Designing a nanobody against the Legionella protein Lade_1434

The surface that this nanobody covers on Lade_1434, a UPF0125 protein from Legionella, is part helix and part loop. An isoleucine and a leucine form a hydrophobic patch, with glutamates and a proline nearby, as well as a tyrosine, an asparagine and a lysine.

Target sequence: MLQVEVIYISQDQRIFHKKLTCPVESTVREVIILSGLYNRHPETKEFAVGIFSKPANLDDPVKQGDRIEVYRPLLIDPKESRRQRAKKKTSVGLSR

Starting nanobody: QVQLQESGGGLVQAGGSLRLSCAASGSIFSFDVMGWYRQAPGKQRELVAVIILGKILYADSVKGRFTISRDNAKNTVYLQMDSLRPEDTAVYYCNAIDSDPVGGEYWGQGTQVTVSS

Predicted complex (target, then binder):
């Protein structure tokens, strides 16, 4: 049995964080299903995932101690996106 | 409204066999997960066997002795338990998960399995 965890931060800043055991050869998708995340946060079914802050695929196998992260998509109004880029370019001068 | 009903538990001698059944009733659902957990006195509930998206997975402690199967037409999952040991003594719980937005996670009330030495 592997010990893994699933984390998701919703738009309202609430944290879903569940530690669970799963059989060897479980995938990221299977672990997320077992965690109950899709039931608690149905919007996450189409979201990107990662392991320890690196992009991952839902069909990737998990390993002992993996922290699976589910990411909200970056949904920015095109108009708002331009304002944010302009803001970064002028406000800091150090963007990088 | 979904209800899970376990059956088939009981008292058996070590080396014996039991077959557990868990039937789901209520609305028509397509469960992504059906499986079995167990909890012995003073211990945490642990996964025994699961069918998840058609894939069968076992806890190491039961692999080779227990066989899980599913009848999708009846929304029923079975656990064939062979070569039982006193360590297998526990309450066995059925679990089902429907990941659809209106679905949920469901648990049975449990069935006692007691393996005497």
């Amino acid at each position: 049995m592997l010990q893994v965890e699933v984390i998701y931060i919703s738009q309202d800043q609430r944290i879903f964080h569940k530690k669970l055991t799963c059989p060897v050869e479980s995938t990221v998708r299977e672990v997320i299903i077992l965690s109950g995340l899709y039931n608690r946060h149905p919007e996450t079914k189409e979201f990107a995932v990662g392991i320890f802050s690196k992009p991952a695929n839902l069909d990737d196998p998990v390993k002992q101690g993996d922290r699976i992260e589910v990411y909200r998509p970056l949904l920015i109004d095109p108009k708002e996106s331009r304002r944010q880029r302009a803001k970064k370019k002028t406000s800091v001068g150090l963007s990088r | 409204q979904v209800q899970l009903q376990e059956s088939g538990g009981g008292l058996v001698q070590a080396g014996g066999s039991l077959r557990l059944s868990c039937a789901a009733s209520g609305s028509i659902f397509s469960f992504d997960v059906m499986g079995w957990y167990r909890q012995a006195p003073g211990k945490q509930r642990e996964l025994v066997a699961v069918i998840i998206l058609g894939k069968i997975l076992y806890a190491d402690s039961v692999k080779g002795r227990f066989t899980i199967s599913r009848d999708n037409a009846k929304n029923t999952v079975y656990l064939q338990m062979d070569s039982l040991r006193p360590e297998d003594t526990a309450v066995y719980y059925c679990n089902a998960i429907d990941s659809d937005p209106v679905g949920g996670e469901y648990w049975g009330q449990g069935t006692q399995v007691t393996v005497s030495s």

Every structure and outcome here is a computed prediction, with no measured affinity behind it. Residues are numbered sequentially along each chain, not by an antibody scheme.

In the starting model, the binder's CDR2 lies against target Pro23, Glu25, Glu30, Ile33 and Leu34, while CDR3 reaches from target Ile33 to Tyr38, Asn39, Pro42 and Lys45. CDR1 and the framework also make contact.

What happens when the starting design takes Ile52→Arg in CDR2?

Prediction: The mutant ranks far worse. Binder Ile52 rests against target Glu30, Ile33 and Leu34, whereas the arginine version cannot be placed reliably. Arginine could in principle pair with the glutamate, but a long, charged side chain probably fits poorly against the two hydrophobic residues.

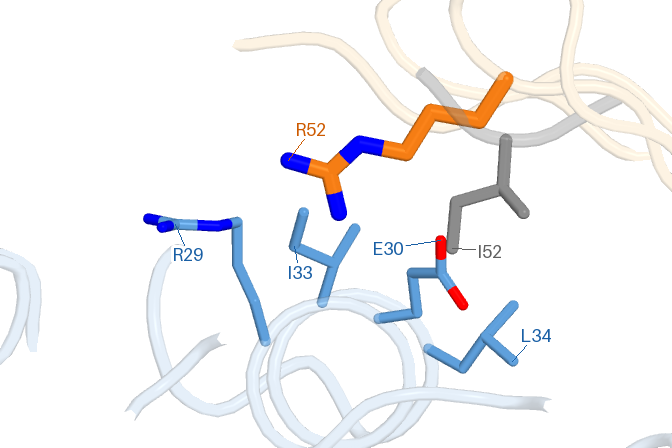
Ile52→Arg laid onto the earlier pose, with the old side chain gray, the new one orange, and target Arg29, Glu30, Ile33 and Leu34 blue. Dashes in these pictures mark polar contacts in a single prediction; the text goes by what most predictions agree on, which may be fewer bonds.

How does Gly103→Asp in CDR3 compare with the start?

Prediction: It comes out behind. Binder Gly103 only grazes target Asn39, and with aspartate the modelled complex becomes uncertain. So faint a contact explains little, though the loop may need glycine's flexibility.

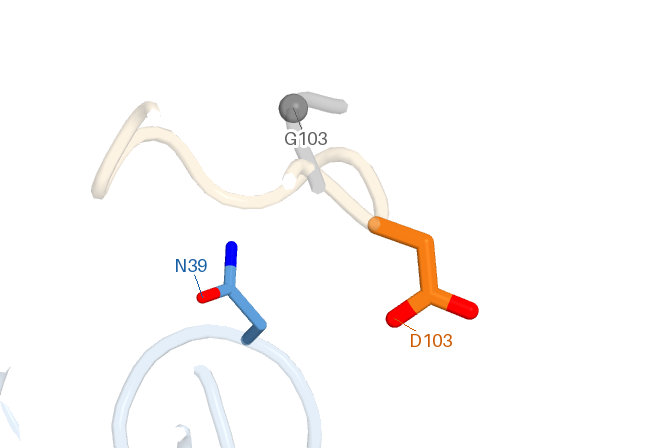
Gly103→Asp laid onto the earlier pose, with target Asn39.

What does Leu53→Glu do in CDR2?

Prediction: This replacement falls far behind the start. Binder Leu53 leans on target Ile33, and no dependable arrangement emerges with glutamate. A carboxylate is a poor partner for isoleucine, so losing the hydrophobic contact is a likely cause.

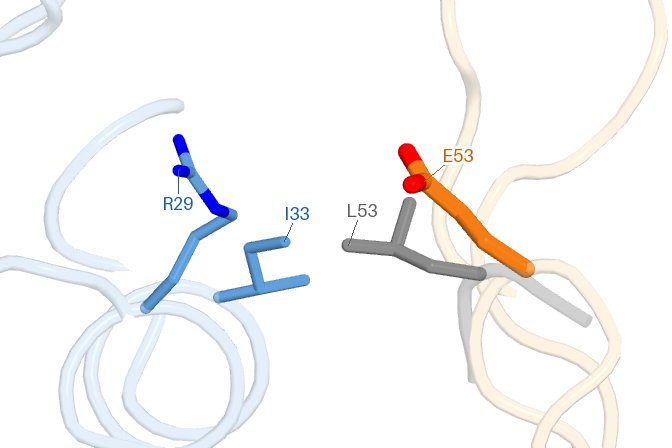
Leu53→Glu laid onto the earlier pose, with target Arg29 and Ile33.

How do Gly103→Ser and Gly104→Asn fare together in CDR3?

Prediction: The pair ranks far worse, and the starting design stays. Both binder glycines lightly brush target Asn39, while the mutant's position on the target is unresolved. Side chains may restrict a turn that glycine allows, but neither replacement can be blamed individually.

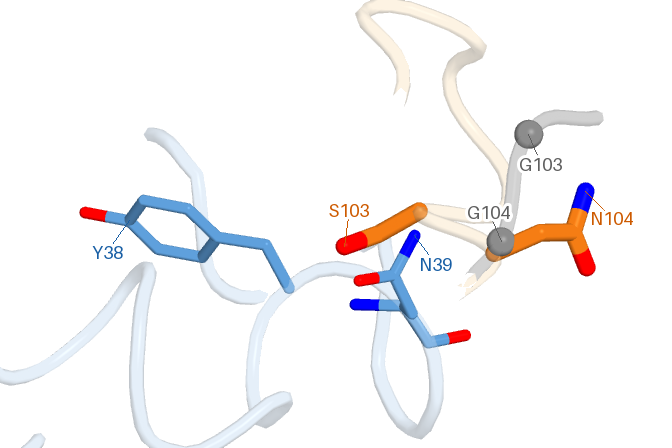
Gly103→Ser and Gly104→Asn laid onto the earlier pose, with target Tyr38 and Asn39.

What follows from Lys55→Arg, which exchanges one positive CDR2 residue for another?

Prediction: The mutant comes out ahead and becomes the best design so far. Binder Lys55 hydrogen-bonds to the backbone of target Glu25, forms a salt bridge with target Glu30 and lies against both. Arg55 keeps the hydrogen bond and the salt bridge, with less packing. It gains no new partner, but its broad guanidinium group may span the two sites with better geometry.

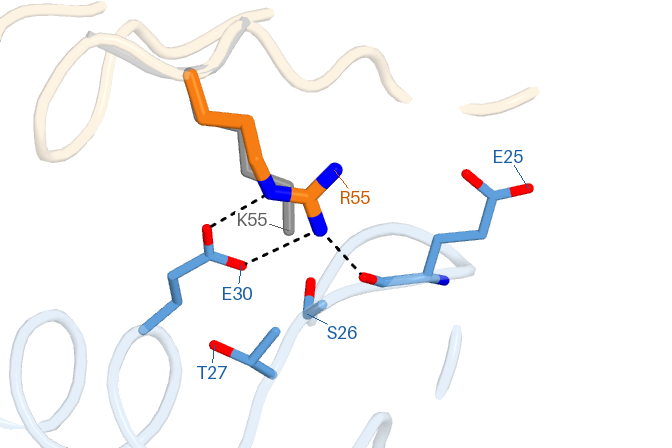
Lys55→Arg, with the old binder laid onto the new pose beside target Glu25, Ser26, Thr27 and Glu30.

With Arg55 now in the binder, what is the effect of Ile52→Arg?

Prediction: It ranks far worse than the best design so far. Isoleucine's contacts with target Glu30, Ile33 and Leu34 again give way to an uncertain complex, suggesting that the mismatch is the same with either residue at binder position 55.

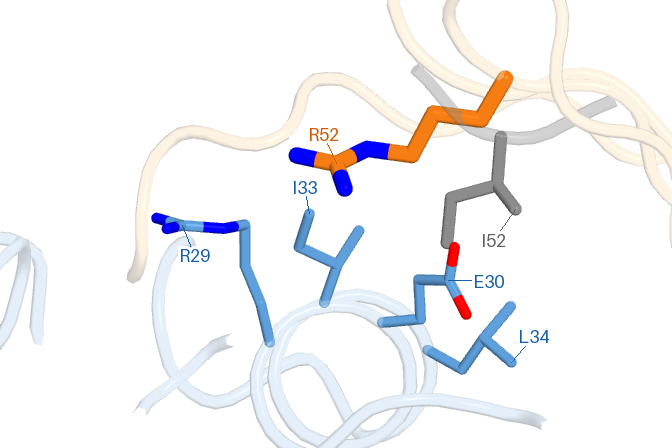
Ile52→Arg laid onto the earlier pose, among target Arg29, Glu30, Ile33 and Leu34.

Where does Ile97→Val, one carbon smaller, place the design?

Prediction: The design comes out behind. In the current model, Ile97 of CDR3 makes glancing contact with target Ile33, Leu34 and Asn39, and valine retains only the last. Binder Leu47 gains a contact with target Leu34, but that apparently does not offset the shorter reach toward the hydrophobic patch.

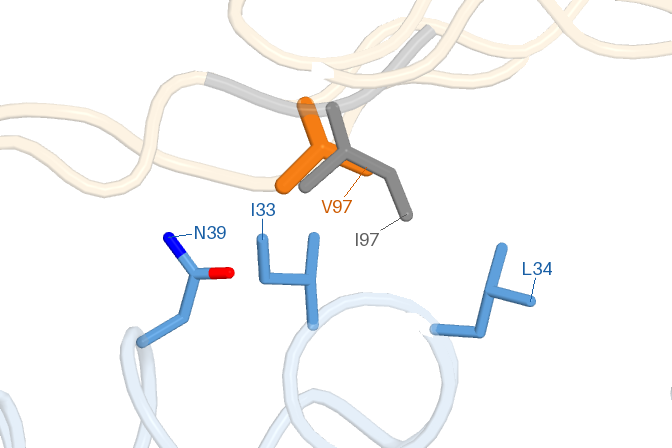
Ile97→Val, with target Ile33, Leu34 and Asn39.

What if CDR2 takes both Leu57→Val and Tyr58→Gln?

Prediction: The double mutant lands far behind. Binder Leu57 sits against target Pro23, which binder Tyr58 just reaches, and after the change the binder has no trustworthy placement. Shortening the leucine may loosen its fit against the proline, although the two effects cannot be separated.

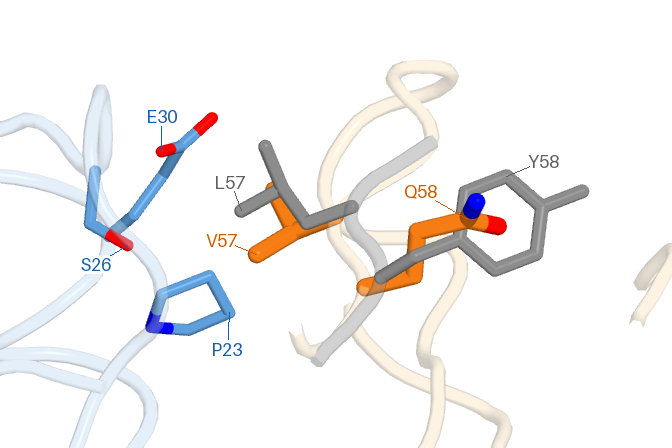
Leu57→Val and Tyr58→Gln, with target Pro23, Ser26 and Glu30.

How does Tyr58→Phe fare on its own?

Prediction: It ranks better and is carried forward with Arg55. The binder loses only a hydroxyl group, and either ring merely skims target Pro23. The contacts do not explain the gain.

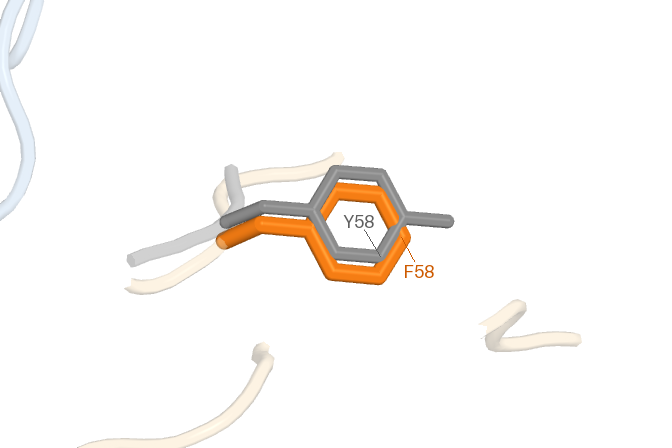
Tyr58→Phe, with no target residue close enough to be drawn.

What does Ile52→Lys do to this design?

Prediction: Lysine puts it far behind. Where binder Ile52 fits against target Glu30, Ile33 and Leu34, the mutant yields no convincing complex. As with arginine, a long, charged chain seems ill suited to this site, despite the nearby glutamate.

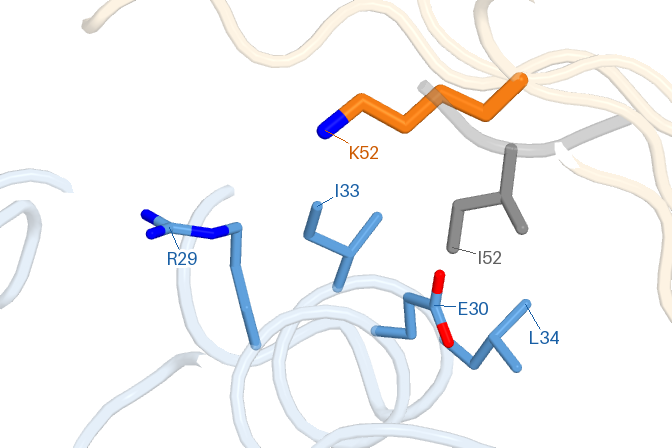
Lysine in place of Ile52, laid onto the earlier pose with target Arg29, Glu30, Ile33 and Leu34.

And what of Ile52→Leu, an exchange between isomers?

Prediction: This mutant also ranks far worse. Leucine matches isoleucine in size and hydrophobic character, yet the fit against target Glu30, Ile33 and Leu34 is no longer reliably modelled. Charge therefore cannot be the whole explanation here. Shape probably matters, since isoleucine branches at the beta carbon, next to the backbone, and leucine one carbon farther out.

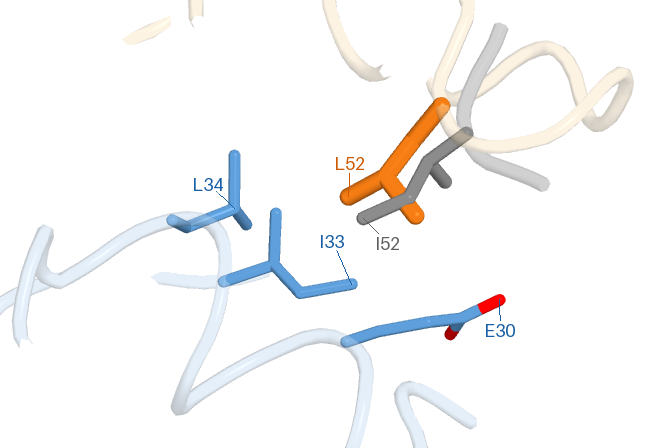
Ile52→Leu, with target Glu30, Ile33 and Leu34.

What comes of combining Phe58→Arg in CDR2 with Asp100→Ser in CDR3?

Prediction: The combination comes out ahead, and both replacements join the best design so far. Each stays at the margin: Arg58 brushes target Glu25 as well as Pro23, and Ser100 brushes target Lys45 as well as Asn39. The clearer changes are in their neighbours. Binder Leu57 adds contacts with target Ser26 and Glu30, and binder Ser99 gains a hydrogen bond to target Lys45. Meanwhile, binder Asp60 loses a hydrogen bond to the backbone of target Met1, and binder Pro101 leaves target Pro42. The loops may be settling more favorably, but neither replacement can take the credit alone.

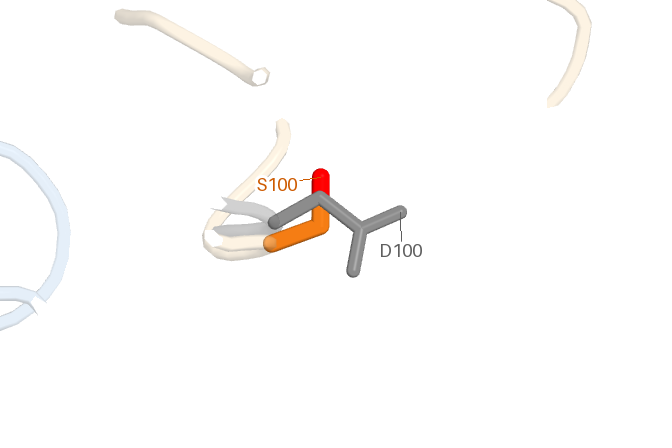
Asp100→Ser, with no target residue near enough to be drawn.

How does the design respond to Arg55→His?

Prediction: It drops far behind. Binder His55 can still hydrogen-bond to target Glu30, but arginine's salt bridge and its bond to the backbone of target Glu25 are gone. Histidine is shorter and mostly neutral, so it probably lacks the reach and charge that lysine and arginine share.

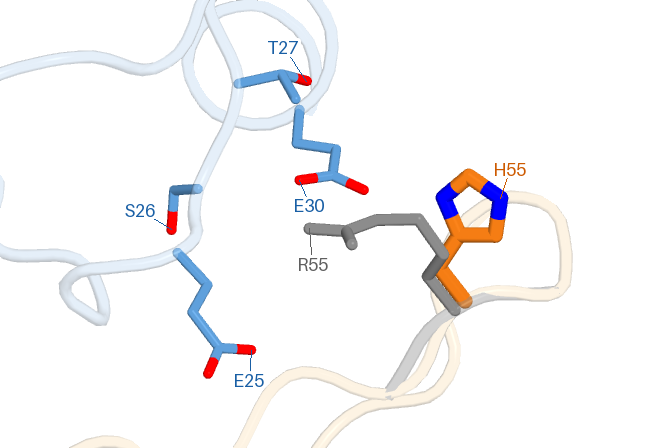
Arg55→His, with target Glu25, Ser26, Thr27 and Glu30.

What is the result of Ser99→Thr in CDR3?

Prediction: Threonine ranks better and is kept. Binder Ser99 lies against target Tyr38 and hydrogen-bonds to target Lys45. Thr99 preserves both interactions and also reaches target Ile33. Its extra methyl group plausibly covers more of the hydrophobic patch while the hydroxyl remains available for bonding.

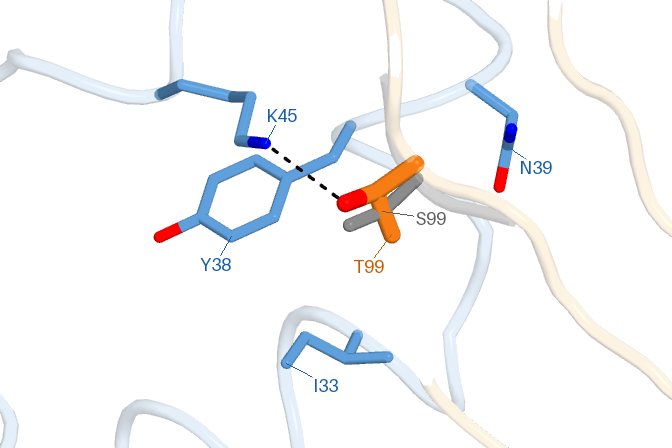
Ser99→Thr, with target Ile33, Tyr38, Asn39 and Lys45.

Where does Leu57→Phe in CDR2 rank?

Prediction: It ranks far worse than the best design so far. Binder Leu57 contacts target Pro23, Ser26 and Glu30, and phenylalanine loses the serine. In addition, binder Leu47 trades target Pro23 for Met1, and binder Ile52 loses target Ile33. The rigid, bulkier ring seems to push its neighbours out of place.

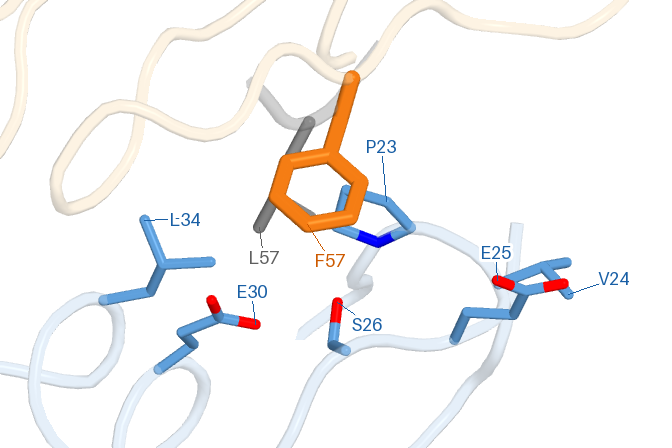
Leu57→Phe, with target Pro23, Val24, Glu25, Ser26, Glu30 and Leu34.

What happens with Gly104→Leu in CDR3?

Prediction: The mutant comes out behind. Leucine, like glycine, hardly meets target Asn39. Hydrogen bonds appear from binder Asp60 to the backbone of target Met1 and from the backbone of binder Gly103 to target Asn39, but binder Ile97 loses its contact with target Leu34. The side chain may reshape the loop at a cost that the new bonds do not repay.

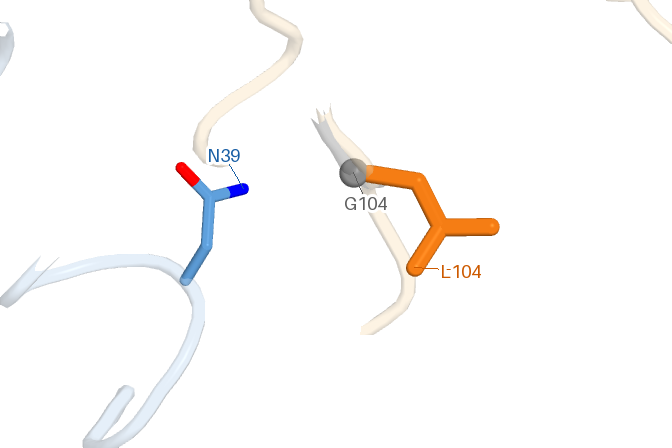
Gly104→Leu, with target Asn39.

How does Ile52→Val compare with the best design so far?

Prediction: The two rank about level, and isoleucine stays. Binder Val52 keeps the contacts with target Glu30, Ile33 and Leu34, although binder Thr99 loses target Ile33. Valine shares isoleucine's beta branch, which leucine, lysine and arginine lack, supporting the inference that this site selects for shape.

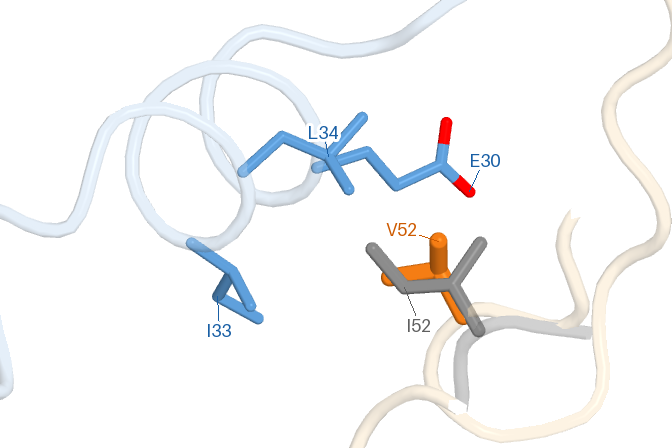
Ile52→Val, with target Glu30, Ile33 and Leu34.

The best design overall carries Lys55→Arg, Tyr58→Arg (by way of phenylalanine), Ser99→Thr and Asp100→Ser. It comes out far ahead of the start in the prediction, and its interface is modelled with confidence.

Final nanobody: QVQLQESGGGLVQAGGSLRLSCAASGSIFSFDVMGWYRQAPGKQRELVAVIILGRILRADSVKGRFTISRDNAKNTVYLQMDSLRPEDTAVYYCNAIDTSPVGGEYWGQGTQVTVSS

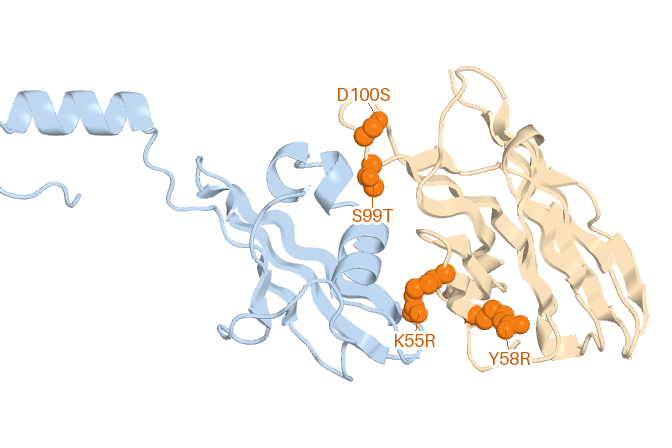
The whole final complex, with the target pale blue, the binder pale orange and the side chains that differ from the start as orange spheres.

The predictions favor a binder that covers target Ile33 and Leu34 with closely fitting hydrophobic side chains. That means isoleucine or valine at binder position 52, supported by Val33, Leu53 and Ile97. Binder Leu47 and Leu57 extend the cover to target Pro23.

Around this core, they favor a long, positive side chain at binder position 55, preferably arginine, to link target Glu30 with the backbone of Glu25. Threonine at binder position 99 joins target Ile33, Tyr38 and Lys45, while the backbone of binder Asp98 bonds to target Asn39. Binder Arg58 and Ser100 are supported only as a pair.

On the binder, the predictions argue against leucine or a long, charged residue at 52, glutamate at 53, histidine at 55, phenylalanine at 57 and shortening to valine at 97. They also favor leaving the glycines at 103 and 104 in place, even though these scarcely meet the target.